Biochemist: The target is a PilZ domain-containing protein: MMTTQGSQDRYAIAAQEDRSAPRTKITIPAQLRPSGSKGYQTVVKDLSLSGFSAMAINRLHPGTLCWLTLPGLQSMQAQVVWWENGLVGCAFNELLSPIIHDNVLARWRGDGTYPGA

The starting binder is a nanobody, numbered sequentially along its chain: EVQLVESGGGVVQPGGSLRLSCAASGFIDSIQYMYWYRQAAGIERELIASIILSYFTQYVDSVKGRFTISRDNSENTMYLQMNSLRAEDTGLYYCTARDSGGGPLGPDGSRLYWGQGTLVTVSS

This is the structural model for those sequences.
Amino acid sequence: MMTTQGSQDRYAIAAQEDRSAPRTKITIPAQLRPSGSKGYQTVVKDLSLSGFSAMAINRLHPGTLCWLTLPGLQSMQAQVVWWENGLVGCAFNELLSPIIHDNVLARWRGDGTYPGA
Amino acid sequence: EVQLVESGGGVVQPGGSLRLSCAASGFIDSIQYMYWYRQAAGIERELIASIILSYFTQYVDSVKGRFTISRDNSENTMYLQMNSLRAEDTGLYYCTARDSGGGPLGPDGSRLYWGQGTLVTVSS
Repeated sequence: MMTTQGSQDRYAIAAQEDRSAPRTKITIPAQLRPSGSKGYQTVVKDLSLSGFSAMAINRLHPGTLCWLTLPGLQSMQAQVVWWENGLVGCAFNELLSPIIHDNVLARWRGDGTYPGA
Repeated sequence: EVQLVESGGGVVQPGGSLRLSCAASGFIDSIQYMYWYRQAAGIERELIASIILSYFTQYVDSVKGRFTISRDNSENTMYLQMNSLRAEDTGLYYCTARDSGGGPLGPDGSRLYWGQGTLVTVSS
């Protein structure tokens, strides 16, 4: 009971903080696989503990399950929150580890620089 | 603040090729995303190709393998190379751009900048 409620409370707090915090520009190559579809290469443009946004040229409906694979990491389950003009926002099923989050940002932080074009 | 001007539209036969250009000017230093949309008569505008900076591209299935989007950041120009054109490719083609899009839980309200459009007619 308390563990489950505590985990839900942490997620709600992290999601609220994500909405309030300034966003760091990033460009992280990734794979995105919407449920029922073949995965495709994309870039993540915003990454927080509670979710991400990425390029998604095909419309995705809110509520669609999807899987994000960041470089060197296992796939992470997420759910589509919004889609608009080729960009999708998704919420992770479980919060991203702060250590993983910080390491990914440190590697891919940039205002328009991309690795390995 | 950002101005986009398309060129390169015209009339071609099926199987032909066209190259569209989109020249960007104004406060363009923050522009990360550029897109091509098209609109056929009686249909909503359709996003068909996207590029971030100069290297990450995505295409809808109907144009994949036939169209290539590219961007030359030194000239602030985006291109759409259209090969193997079909009658259903006929329409008004728009260049668009944006500097940001939003976070995981919602768009940030940023606006797309739009060009005036260039007409492509594939007639047989």

Structural biologist: Every structure and effect here is a computed prediction, with no experimental confirmation.

Biochemist: Does the binder variant with G101->S and L105->F bind more tightly than the start, our first reference?

Structural biologist: No, predicted binding is weaker. Binder G101 grazes target W82 and L87, while L105 rests against target A15 and R19. The variant has no reliable pose, and neither mutation can be singled out.

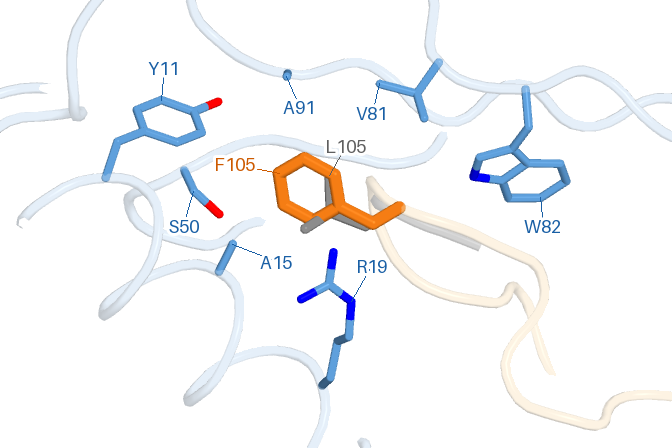
L105->F near target A15, R19 and W82, with the old side chain gray, the new one orange and target residues blue. Each close-up shows one of several predicted models, with close polar atoms joined by dashes; the text follows the consensus of the predictions, so the two can differ.

Biochemist: Briefly: Q58->L and binding?

Structural biologist: It greatly impairs predicted binding. In CDR2, Q58 hydrogen-bonds to target T42 and the backbone of Q41 and I57. Leucine's side chain cannot make those bonds, which may explain why no convincing pose emerges.

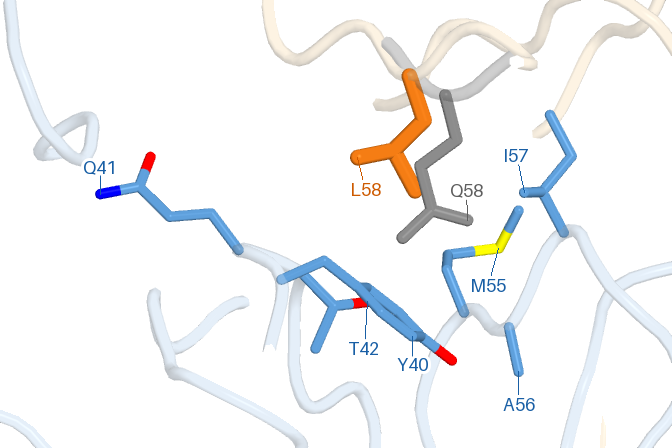
Q58->L near target Q41, T42 and I57.

Biochemist: Do P104->Y and P107->V weaken binding?

Structural biologist: Yes, sharply in the prediction, leaving the pose uncertain. Binder P104 lies against target G51 and F52, and P107 against target W82 and E84. Replacing both prolines may loosen CDR3.

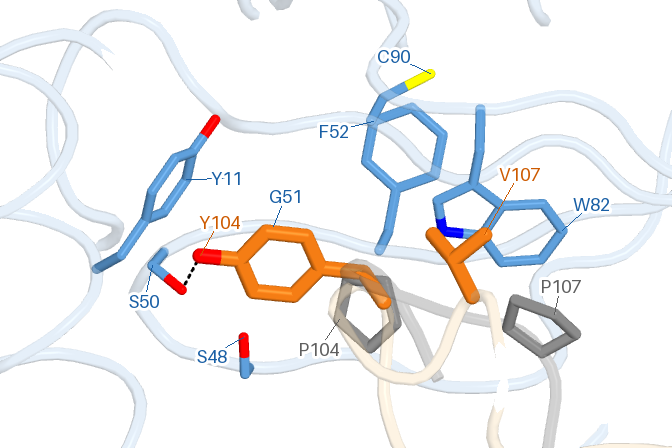
P104->Y and P107->V near target G51, F52 and W82.

Biochemist: What would you expect from P107->E with L112->H?

Structural biologist: Expect much weaker binding. Binder P107 touches target W82 and E84, and L112 touches target N85. Glutamate might repel E84, but there is no dependable pose to check.

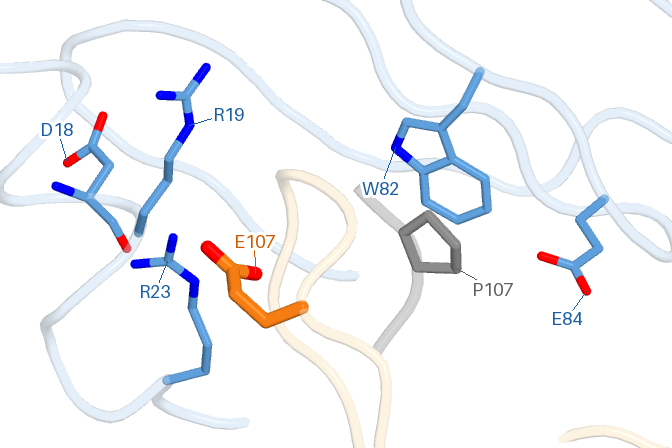
P107->E overlaid on the reference pose, near target W82 and E84.

Biochemist: Does the variant with Q32->W, I51->L, G102->Y and G103->R outperform the reference?

Structural biologist: No, it is predicted to underperform badly, with no settled pose. Binder Q32 hydrogen-bonds to target K45, I51 skims target M55, and the glycine backbones bond to target S53 and W82. Large side chains may not fit that arrangement.

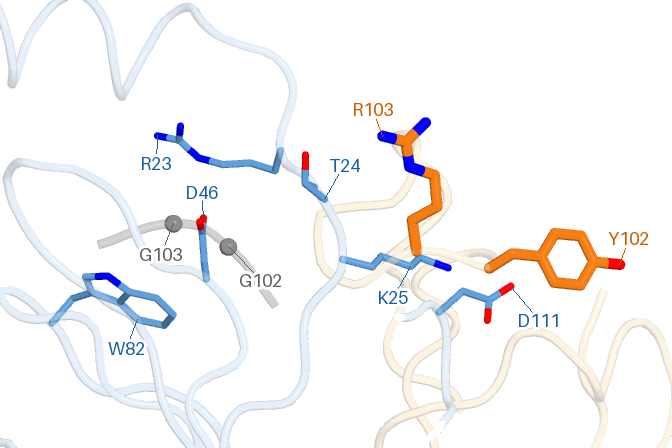
G103->R and G102->Y overlaid on the reference pose, near target R23, D46 and W82.

Biochemist: Does a variant with Y33->Q, Y55->F, G103->W and P107->W bind more tightly?

Structural biologist: No, modelled binding is far weaker. Binder Y33 contacts target K45 and L87, Y55 meets target Y114, and both CDR3 positions touch target W82. Without a trustworthy new pose, the cause stays open.

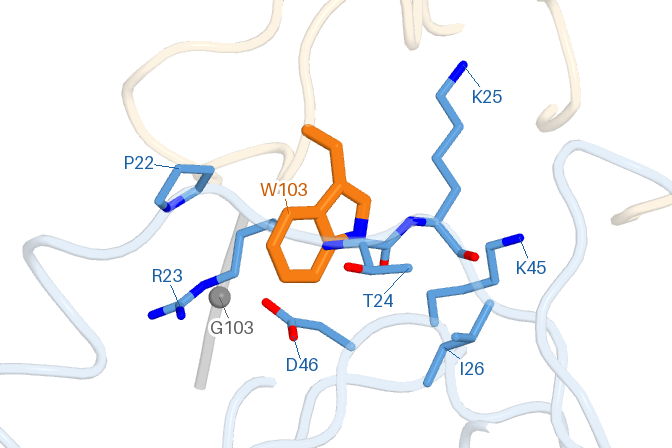
G103->W overlaid on the reference pose, near target R23, K25 and D46.

Biochemist: Briefly: Y35->E plus F56->P, and binding?

Structural biologist: They severely impair computed binding, and the placement is unclear. Binder Y35 hydrogen-bonds to the target's N85 backbone, while F56 covers target T27, P29 and V43. Glutamate may not reach as far, and proline could distort CDR2.

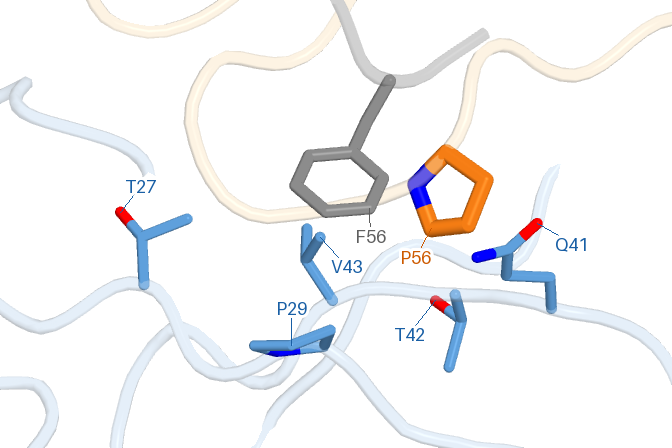
F56->P overlaid on the reference pose, near target T27, P29 and V43.

Biochemist: Does P104->L alone weaken binding?

Structural biologist: Yes, it is predicted to. Besides its packing, binder P104 makes a backbone hydrogen bond to target W82. Leucine is also nonpolar yet yields no reliable pose, suggesting that proline's shape matters.

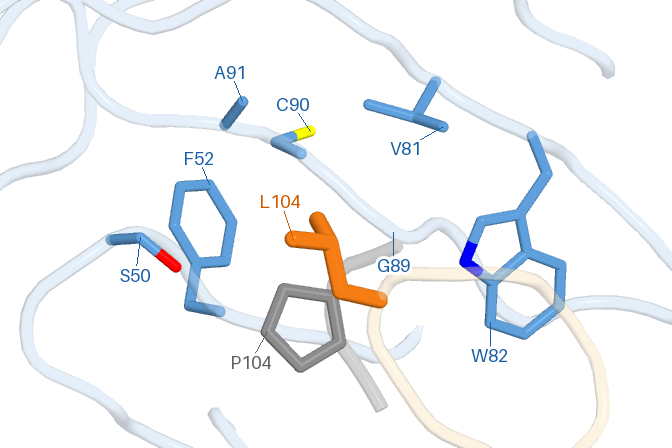
P104->L overlaid on the reference pose, near target F52 and W82.

Biochemist: What would you expect from L105->V?

Structural biologist: Expect weaker binding. Valine may fall short of target A15 and R19, which leucine reaches, though its placement is uncertain. With the phenylalanine variant also losing, leucine's size and shape may suit this spot.

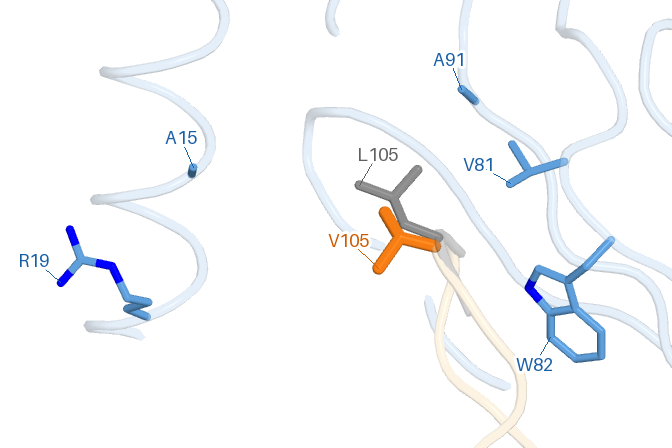
L105->V near target A15 and R19.

Biochemist: Does the variant with I52->F and Y55->E outperform the reference?

Structural biologist: Yes, by a wide predicted margin, and it becomes the reference. Binder position 52 keeps target V43 and M55 but leaves K45, while position 55 gives up target Y114 and finds no steady partner.

Elsewhere, binder Q58 and R98 gain hydrogen bonds to the target backbone at A56 and E84 respectively, and binder Q32 loses its bond to K45. The benefit may come from better overall seating, since the mutated residues' own contacts don't explain it.

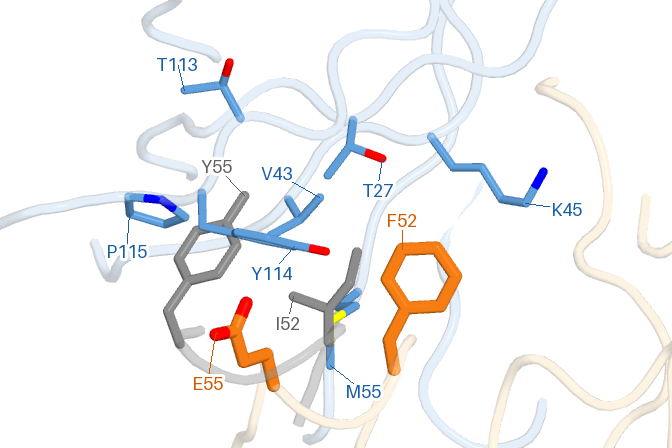
I52->F and Y55->E near target V43, K45, M55 and Y114.

Biochemist: Does adding Q32->E, Y33->I, E55->W and S100->D make it bind more tightly?

Structural biologist: Yes, predicted binding is tighter, and all four carry forward. Binder Q32 only brushes target K25 and S100 has no steady partner, whereas E32 and D100 form salt bridges with target K45 and K25 respectively. Position 33 trades target K45 and L87 for M55, and W55 reaches target T27, T113 and Y114.

Acids plausibly suit these lysines, and tryptophan offers a broad packing surface. The pose also shifts, however, and no single mutation earns the credit.

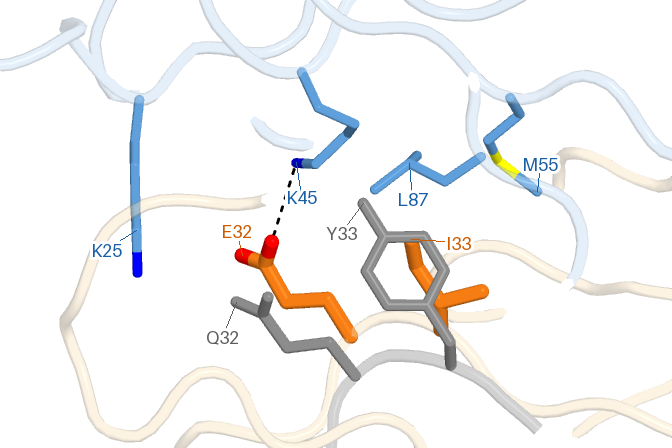
Y33->I and Q32->E near target K25, K45, M55 and L87.

Biochemist: Briefly: F52->V and binding?

Structural biologist: It improves predicted binding, giving a new reference. Binder F52 touches target T27, V43, K45 and M55, while valine keeps only V43 and M55. A compact side chain may cover that hydrophobic patch with less crowding, so the earlier gain need not have come from phenylalanine.

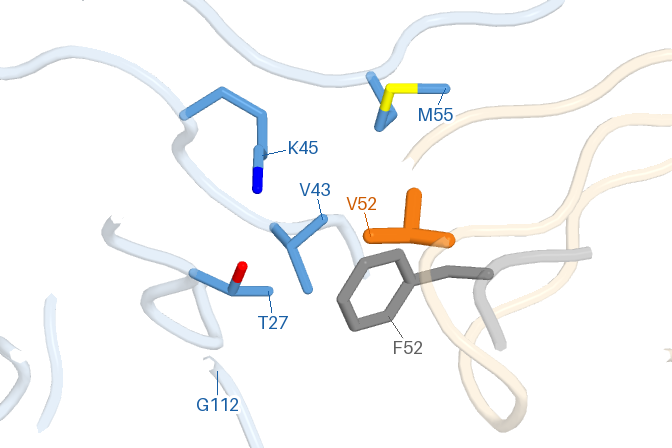
F52->V near target T27, V43, K45 and M55.

Biochemist: Do V52->Y, L53->G, W55->Y and D100->S weaken binding?

Structural biologist: Yes, in the prediction they do. Binder Y52 adds a hydrogen bond to the target's I26 backbone and contacts T27 and K45. But position 53 loses target G112, and position 55 exchanges target T27 and V43 for T113. Position 100 has no steady partner in either design.

The pose shifts, and binder L105 leaves target K45 and L87. Renewed bulk at 52 or lost packing might outweigh the added contacts.

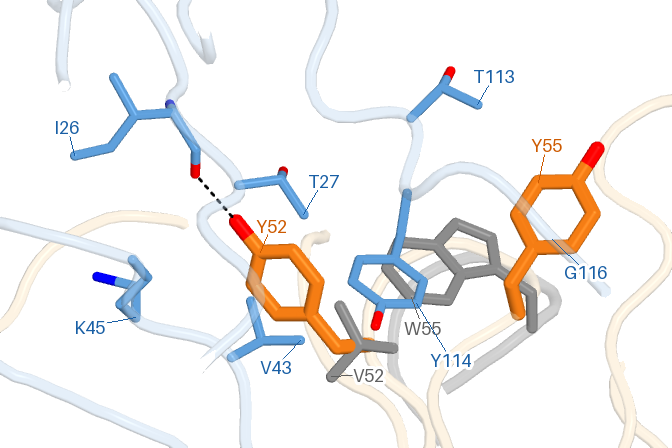
V52->Y and W55->Y near target I26, T27, V43 and Y114.

Biochemist: What would you expect from F56->L?

Structural biologist: Expect weaker binding. Both side chains touch target Q41, T42, V43 and M55, so those partners alone don't explain it. The flat ring may cover the strand surface better. Nearby contacts also rearrange: binder E32 loses a salt bridge to target K25 and gains a hydrogen bond to T27.

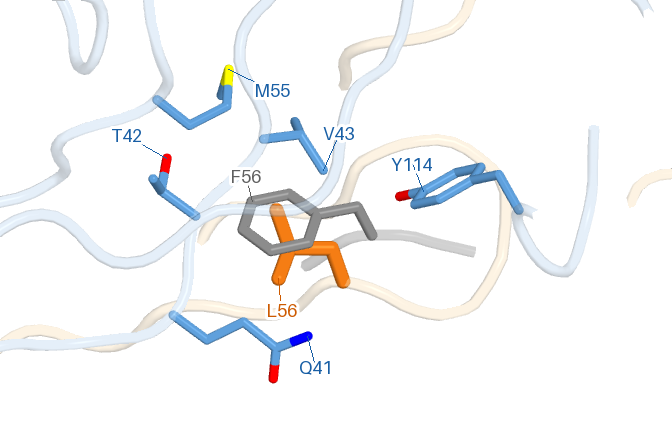
F56->L near target Q41, T42, V43 and M55.

Biochemist: Does the variant with W55->Y, F56->V, G102->W and L112->Q outperform the reference?

Structural biologist: No, its computed binding falls far short. Binder position 55 loses target T27 and V43 while gaining P115, position 56 loses target M55, and Q112 hardly reaches target N85. Binder R98 also loses its bond to the target's E84 backbone. W102 adds packing against target R23 and K25, apparently too little to compensate.

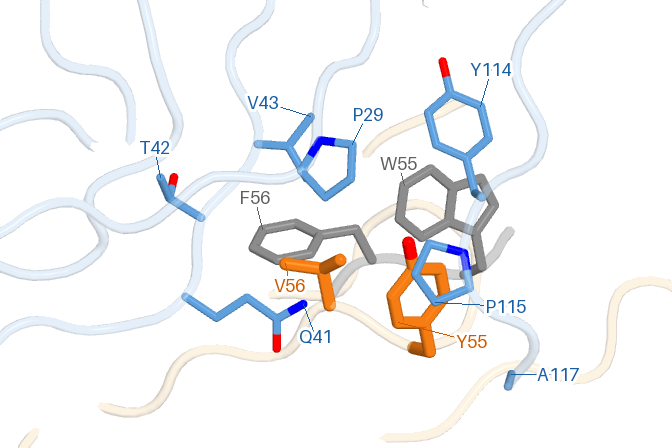
F56->V and W55->Y near target Q41, V43, Y114 and P115.

Biochemist: Does the variant with E32->Y and F56->M bind more tightly?

Structural biologist: No, predicted binding is far weaker. Binder Y32 rests on target T27, giving up the salt bridges to K25 and K45. M56 keeps target T42 and V43 but loses Q41 and M55. The pose shifts, and although binder D100 now pairs with target K45, lost charge and lost ring packing may both contribute.

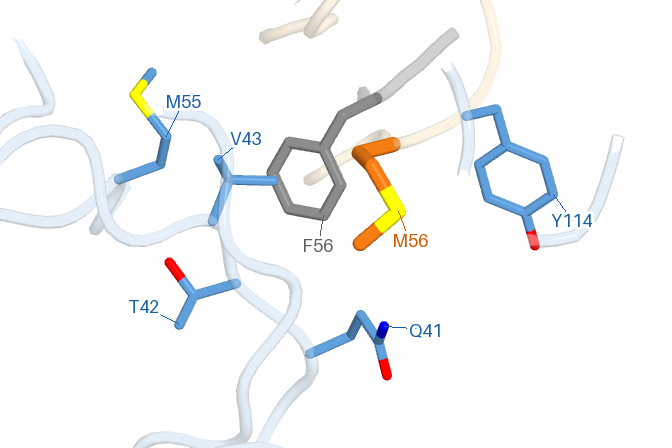
F56->M near target Q41, T42, V43 and M55.

Biochemist: Which design comes out best overall?

Structural biologist: The one carrying Q32->E, Y33->I, I52->V, Y55->W and S100->D relative to the start. It has a confident modelled interface and far better predicted binding than the starting design.

Its sequence is: EVQLVESGGGVVQPGGSLRLSCAASGFIDSIEIMYWYRQAAGIERELIASIVLSWFTQYVDSVKGRFTISRDNSENTMYLQMNSLRAEDTGLYYCTARDDGGGPLGPDGSRLYWGQGTLVTVSS

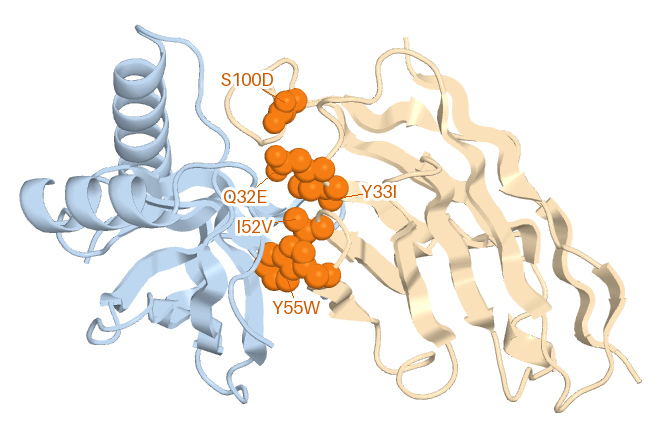
The whole final complex, with the target pale blue, the binder pale orange and side chains that differ from the start as orange spheres.

Biochemist: So what does this target want from a binder?

Structural biologist: The predictions favor nonpolar cover around target V43 and M55: compact valine at binder 52, phenylalanine at 56 and, on evidence from combined mutations only, isoleucine at 33 and tryptophan at 55. Around that patch, they favor glutamine at binder 58 to hydrogen-bond with the target backbone, and probably an acid at 32 facing target K25 and K45.

Binder Y35, Y37 and R98 supply hydrogen bonds around target N85, with binder L112 packed alongside. In CDR3, P104 meets target R19, L105 meets target K45 and L87, and P107 meets target W82.

The predictions argue against leucine at binder 58, giving up the ring at 56, and replacing P104 or L105. Variants that replace P107 or put bulk on G102 or G103 also fare badly, though always alongside other mutations. At 52, avoid adding size merely to touch more of the target.